A tyrosine, the only one in the domain, lay in a loop within the binding site on the target, the Ig-like C2-type domain of human cell adhesion molecule 3. The binder was an 86-residue minibinder that met this site with two helices. All structures, and every judgement of whether a mutation helped, harmed or preserved binding, were computed rather than measured.

Target sequence: PQKPIITGYKSSLREKDTATLNCQSSGSKPAARLTWRKGDQELHGEPTRIQEDPNGKTFTVSSSVTFQVTREDDGASIVCSVNHESLKGADRSTSQRIE

Starting binder sequence: SEMIMMRIRDLQRRIRNSRRFIRDNREKLRELLEMRAELMAEGPEANPERLAVVEQAIRDSQENIRRHQMRLRMRQMQLRMAMAMA

Computed backbone of the complex, before any changes:
């Protein structure tokens, strides 16, 4: 599976605003799993959505998470990780720092 | 005064954080542009969904950098004012 990509972070977000982030990874077979965390704390996002890639051989997976921005979130990183058997426990991830 | 020195330290911290954010996002933007180039080389119709996501991530990073550059300039001005008052 390819390195995940996070979209949707708006630096204009303030305390009490609701943030929705999306994560996507392509090129996995079978479909990979996506997980979210804030620091060490697991975030529960929408169930992973699975779409077959145009090549008919691999899948694209995506997940959304929505959370309310708090003061404690200043400087925290939101991480999306891709888990797949081909990675043998060496998960691929991307992060978005909240400021 | 103690209050002015506390404000100076807070502004310096915020400036450091903004510079880090901008640096992180510029690095992310470079990686995204490389991904876009690779996808275009394969052909834009080979994986249009991933290309669209990469392009959205590029737009996100560009806007986030712009906003933080504006915040950085504002905080640098505020720091100069606070230092003049100390």
């Amino acid at each position: 599976p390819q390195k995940p990509i996070i979209t949707g972070y708006k630096s204009s977000l303030r305390e009490k605003d609701t943030a929705t982030l999306n994560c996507q990874s392509s090129g996995s077979k079978p479909a990979a799993r996506l997980t979210w965390r804030k620091g060490d704390q697991e975030l529960h996002g929408e169930p992973t959505r699975i779409q077959e890639d145009p090549n008919g051989k691999t899948f694209t997976v995506s997940s959304s998470v929505t959370f309310q921005v708090t003061r404690e979130d200043d400087g925290a990183s939101i991480v999306c990780s891709v888990n797949h058997e081909s990675l043998k426990g060496a998960d691929r991830s991307t992060s978005q720092r909240i400021e | 005064s103690e209050m002015i020195m506390m404000r100076i330290r807070d502004l310096q911290r915020r400036i450091r954080n903004s510079r880090r954010f901008i640096r992180d996002n510029r690095e992310k933007l470079r990686e995204l542009l490389e991904m876009r180039a690779e996808l275009m080389a394969e052909g834009p119709e080979a994986n249009p969904e991933r290309l669209a996501v990469v392009e959205q991530a590029i737009r996100d990073s560009q806007e986030n950098i712009r906003r933080h550059q504006m915040r950085l300039r504002m905080r640098q001005m505020q720091l100069r004012m606070a230092m003049a008052m100390a």

Helix 1 faced target K3, I5, Y9 and the stretch from S95 to E99, while helix 2 ran along target Q2 to S12. Each variant was made from, and compared with, the best sequence so far, termed the working design.

Variant 1, D60S, ranked worse than the starting design. The aspartate on helix 2 had hydrogen-bonded to the backbone of target G8. Serine may have been too short to reach it, although the variant could not be placed reliably.

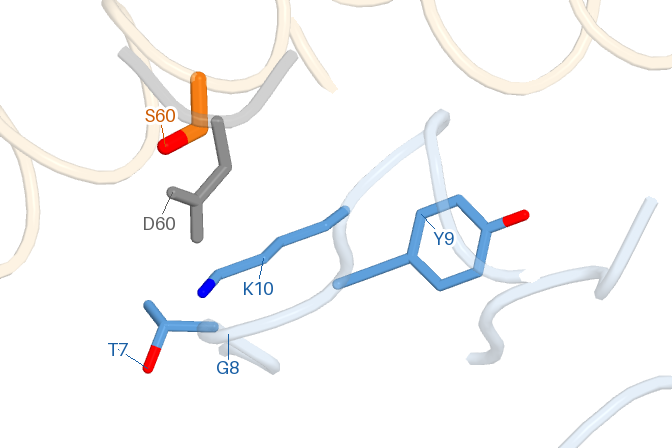
D60S beside target T7, G8, Y9 and K10, with the old side chain gray, the new one orange and target residues blue. Throughout, dashed lines are the polar contacts of just the one model drawn; the description keeps to bonds found in a majority of the models.

R50Q was predicted to be tolerated, without displacing the working design. Arginine had packed against target Q2 and hydrogen-bonded to both Q2 and the K3 backbone. Glutamine kept the bond to Q2 and leaned on target S26, while binder N47 gained contact with target P54, perhaps offsetting the losses.

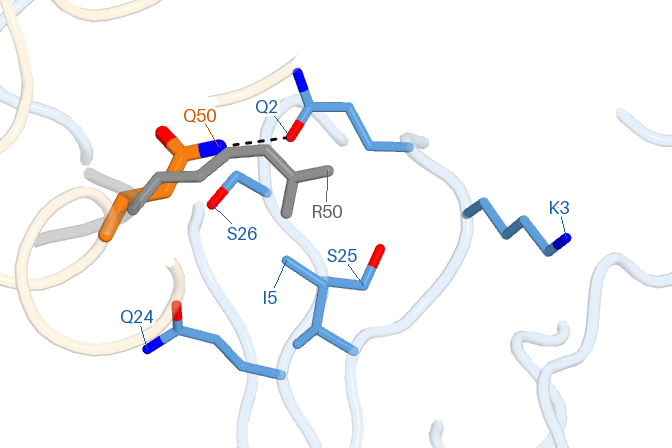
R50Q with target Q2, K3, I5 and Q24 to S26.

F21W left the ranking essentially unchanged and was not kept. Phenylalanine on helix 1 had rested against target Y9 and E99; tryptophan rested against R97 and E99 and hydrogen-bonded to the R97 backbone. The gain may have been cancelled elsewhere, since binder R20 lost its target contacts with R97 and E99, and binder M35 left target I5.

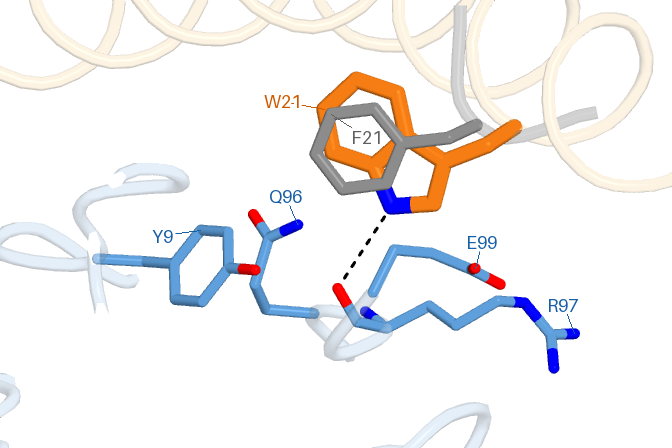
F21W among target Y9, Q96, R97 and E99.

With R20H and E31H together, the modelled interaction got weaker. Both helix 1 residues had formed salt bridges, R20 with target E99 and E31 with target K3. Largely neutral histidines would sustain these poorly, but no dependable structure emerged and neither mutation was isolated.

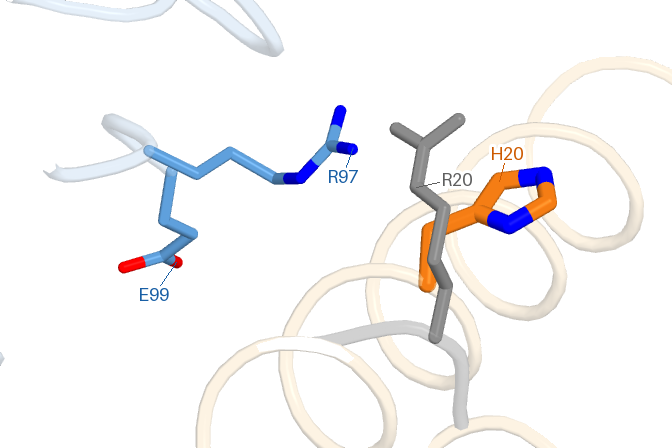
R20H near target R97 and E99.

R50G was predicted to destabilize the complex. Glycine removed the side chain that had engaged target Q2 and K3, and may also have loosened helix 2. The resulting geometry was uncertain.

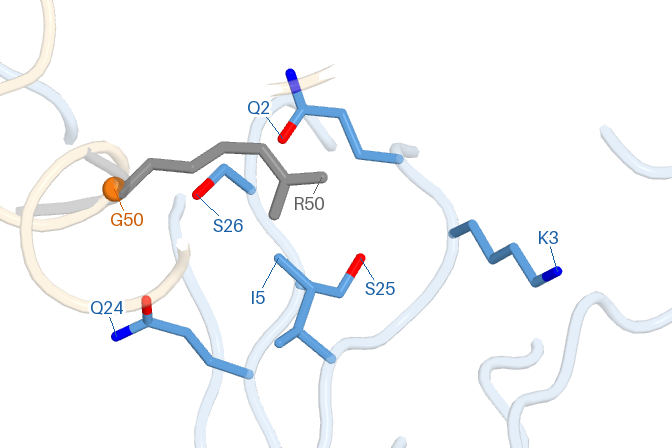
R50G with target Q2, K3, I5 and Q24 to S26.

D60K ranked far worse. It replaced the carboxylate bonded to the target G8 backbone with a long, positive side chain. No trustworthy arrangement was obtained, but loss of the acceptor and repulsion from nearby target K10 could explain a larger penalty than serine incurred.

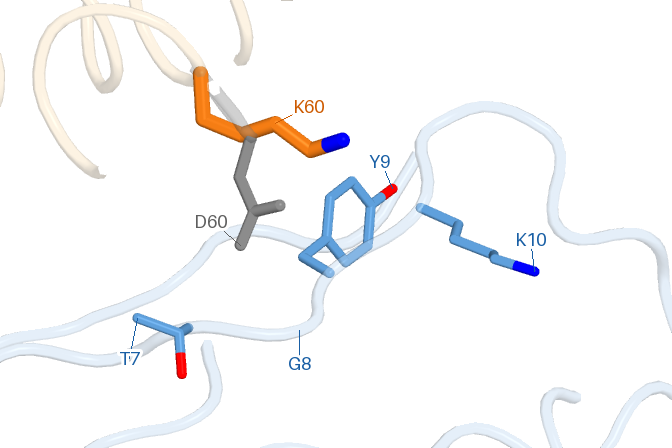
D60K beside target T7 to K10.

The pair F21I and N25E was predicted to be damaging. Isoleucine removed the aromatic ring that had lain against target Y9 and E99, while glutamate added charge at a position that had only grazed target Q96. Losing the ring was a plausible cause, given the tolerance of tryptophan, but the mutations were not separated and their contacts remained unresolved.

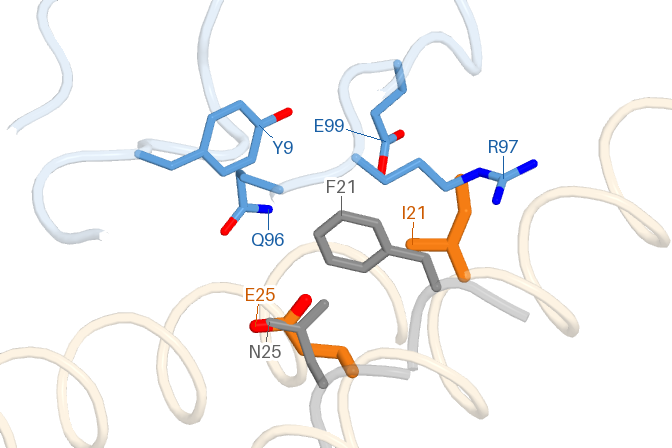
F21I and N25E with target Y9, Q96, R97 and E99.

A57I made the modelled interaction much weaker. The alanine on helix 2 had made only light contact with target I5, I6 and T7. Although the variant gave no reliable structure, a branched side chain probably lacked room between the helix and this strand.

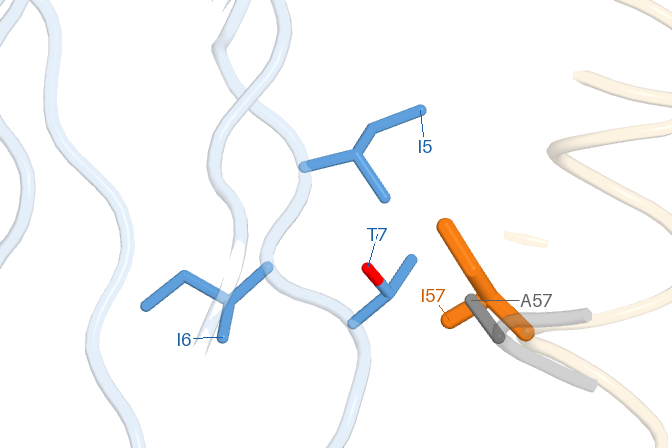
A57I facing target I5, I6 and T7.

V54A ranked better and entered the working design. Valine and alanine on helix 2 both merely brushed target I5, so local contacts did not explain the gain. Elsewhere, binder N17 acquired a hydrogen bond to target D74, and binder D24 and M35 settled against target R97 and K3, respectively, suggesting a small shift in how the binder sat.

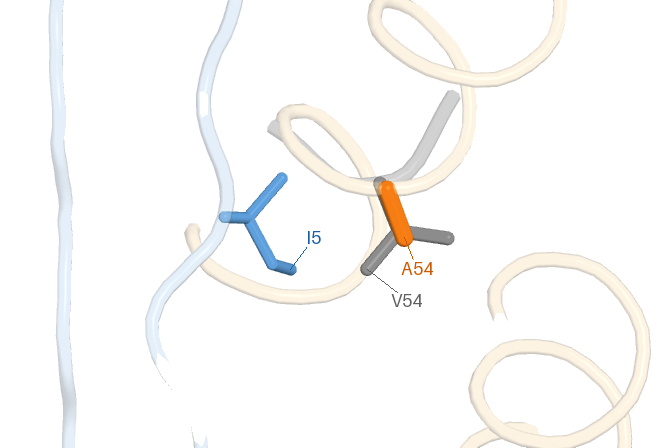
V54A next to target I5.

Combining Q56T with R71Q made no appreciable difference to the ranking, and neither was retained. Threonine preserved the packing of helix 2 against target T7, whereas glutamine at binder position 71 gave up the arginine's hydrogen bond to the target S11 backbone. Binder L32 reached target I5, and binder D24 lost its packing against target R97.

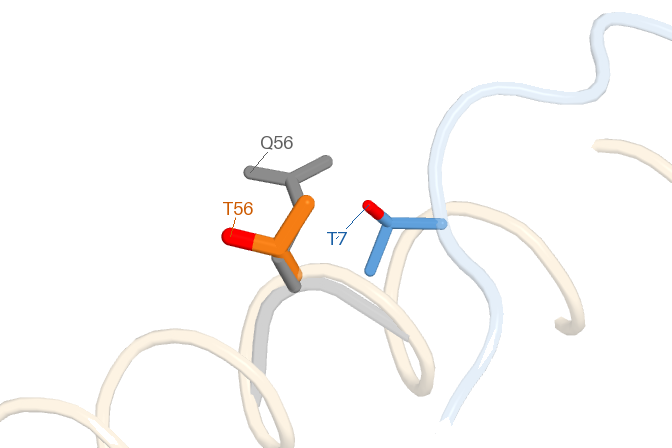
Q56T next to target T7.

P48A with R71E was predicted to be severely damaging. The proline had only skimmed target P54, and the binder arginine had bonded to the target S11 backbone. Since glutamine had been tolerated there, repulsion between the new glutamate and target E99 was one possible cause. The variant could not be positioned with confidence, however, and losing the proline may have contributed.

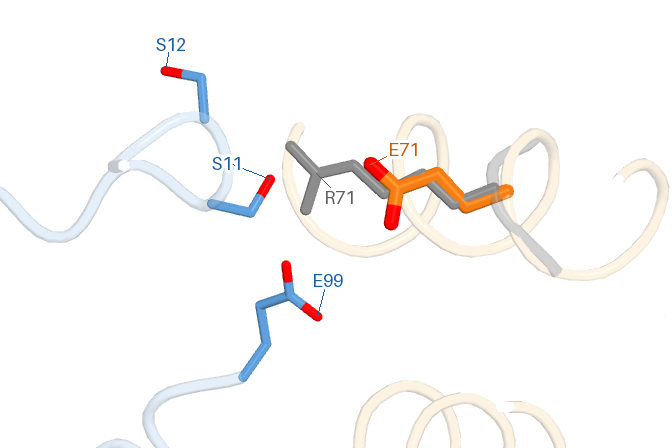
R71E near target S11, S12 and E99.

R50V ranked worse. Valine traded the arginine's contacts with target Q2, K3 and I5 for packing against S26 and T60. Binder L32 and N47 gained contacts, but binder R13 and N17 lost theirs with target D74. Alongside the glutamine and glycine variants, this suggested that position 50 benefited from a long polar side chain able to bond to target Q2.

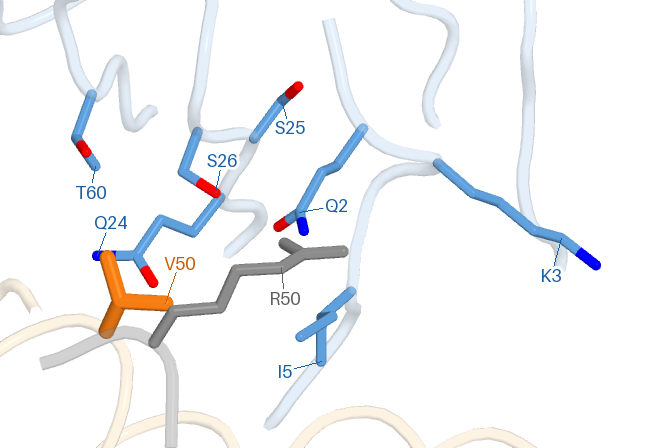
R50V with target Q2, K3, I5, Q24 to S26 and T60.

E49F was predicted to stabilize the complex and was carried forward. Glutamate near the start of helix 2 had hydrogen-bonded to target Q24; phenylalanine instead nestled against target Q51, P54 and T60. Binder N47 also gained a hydrogen bond to target D53, and binder P48 met target P54. Covering this patch with a ring was probably worth more than the polar contact it replaced.

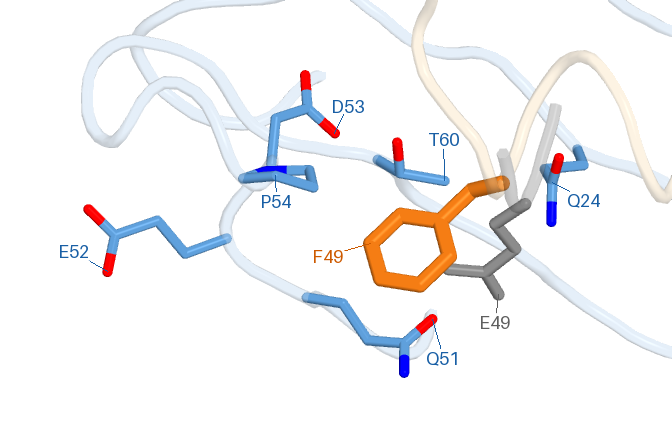
E49F among target Q24, Q51 to P54 and T60.

M35D ranked level with the new working design and was set aside. Methionine on helix 1 had lain against target I5, whereas aspartate found no lasting partner. Binder L32 and R50 took up packing on that isoleucine, possibly compensating, although R50 lost its hydrogen bond to target Q2.

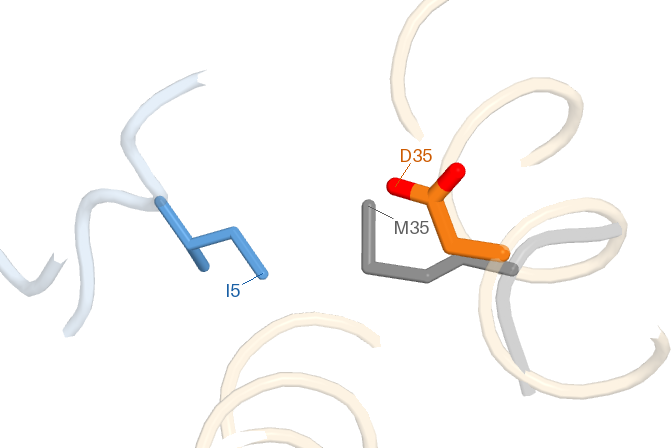
M35D next to target I5.

E63Q was predicted to be tolerated but was not adopted. The glutamate on helix 2 had scarcely reached target S11, and glutamine made no persistent contact, consistent with a peripheral position.

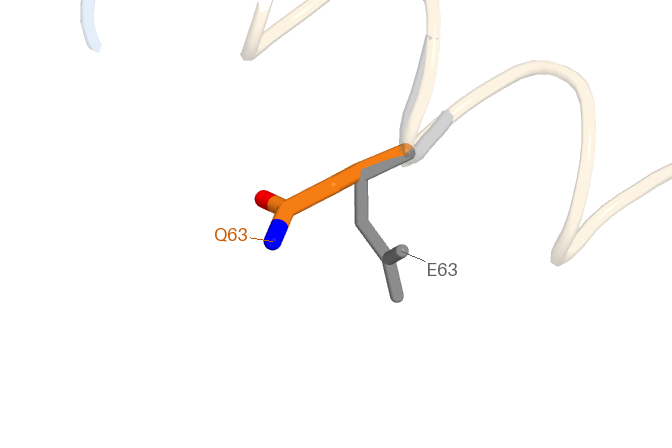
E63Q, with no target residue close enough to be drawn.

The modelled interaction got weaker with D60H. Histidine retained a hydrogen bond to the target G8 backbone, while binder R67 lost its packing against target S12. That bond alone thus appeared insufficient, and all three replacements pointed to a preference for the charge or compact shape of aspartate.

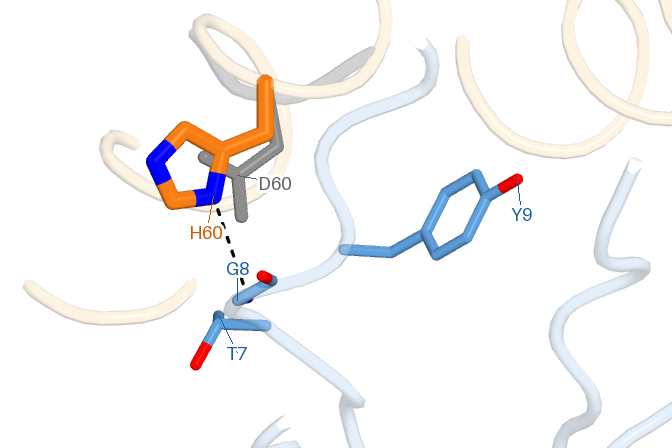
D60H beside target T7, G8 and Y9.

A57Q was predicted to destabilize the complex greatly. No credible placement showed what replaced the alanine's light contact with target I5, I6 and T7. Polar glutamine fared much as nonpolar isoleucine had, which implicated size rather than polarity.

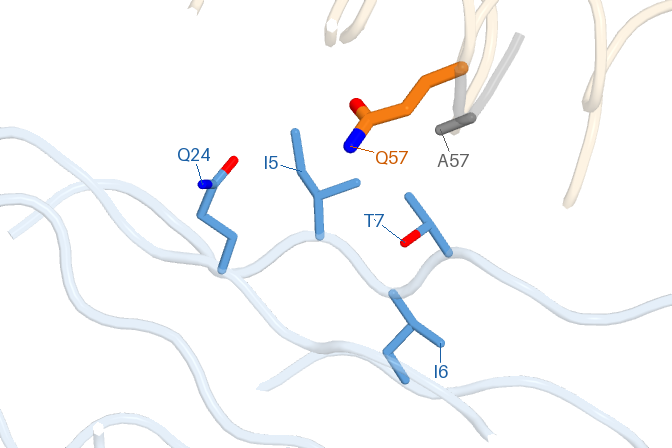
A57Q facing target I5, I6, T7 and Q24.

P48M together with F49N ranked far worse. Methionine lost the proline's contact with target P54, and asparagine abandoned target Q51, P54 and T60, only just reaching Q24. The bond from binder N47 to target D53 also disappeared. Dismantling this cluster probably caused the decline, though the share of each mutation was unknown.

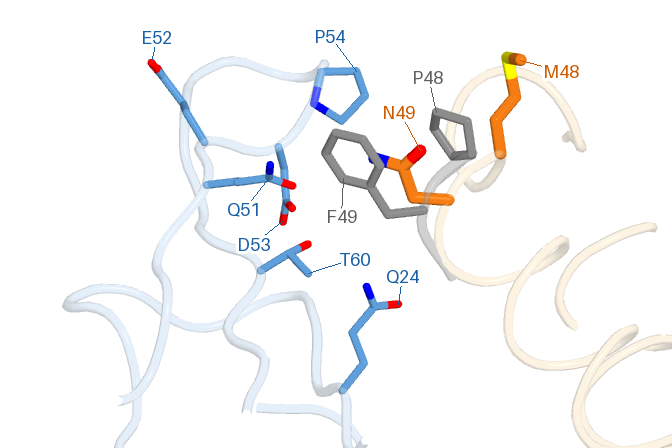
P48M and F49N with target Q24, Q51 to P54 and T60.

R20E with H68G was predicted to be advantageous, and both were kept. Binder R20 had formed a salt bridge with target E99 but sat against the like-charged target R97; glutamate formed a salt bridge with R97 instead. Glycine gave up most of the histidine's contact with target E99. Binder R14 and N17 gained bonds to target D74, while binder K28, N64 and R67 each lost a contact. Turning repulsion into attraction was a plausible explanation, but neither mutation was tested alone.

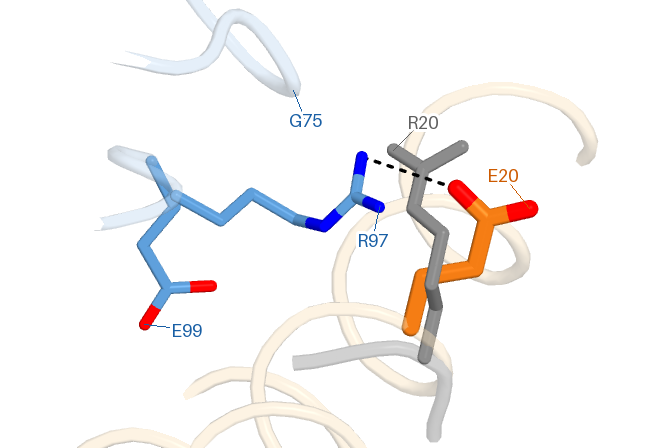
R20E near target G75, R97 and E99.

The best design overall carried R20E, E49F, V54A and H68G. It ranked far better than the start, and its interface was predicted with confidence.

Final binder sequence: SEMIMMRIRDLQRRIRNSREFIRDNREKLRELLEMRAELMAEGPEANPFRLAVAEQAIRDSQENIRRGQMRLRMRQMQLRMAMAMA

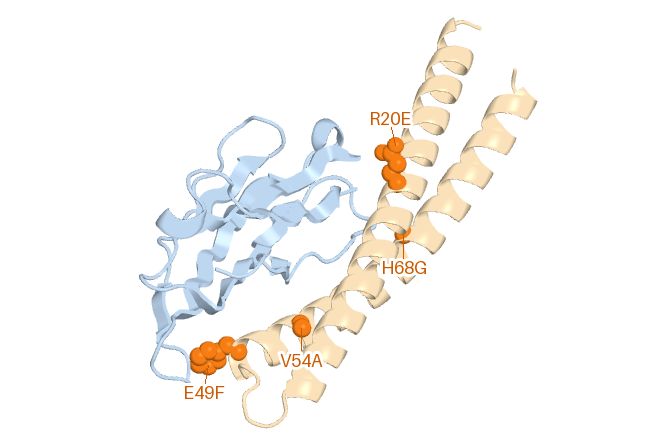
The final complex, with the target pale blue, the binder pale orange and side chains that differ from the start as orange spheres.

On helix 2, the predictions favored an aromatic ring at binder position 49 against target Q51, P54 and T60, flanked by P48 and a long hydrogen-bonding side chain at 50. They also favored alanines at 54 and 57, facing the target strand around I5, and aspartate at 60 for the target G8 backbone. Binder N64, R67 and R71 continued this backbone bonding along the target loop. On helix 1, the preferred arrangement had an aromatic residue at 21 and complementary charges around it: acids at 20 and 24 for target R97, an acid at 31 for target K3, and R14 with N17 for target D74.

Binder positions 35, 56 and 63 accepted the substitutions tried. The predictions disfavored bulk at 57, short side chains at 50 and replacement of D60, especially by lysine. On the less direct evidence of paired mutations, they also disfavored an acid at binder position 71 and loss of the rings at 21 and 49.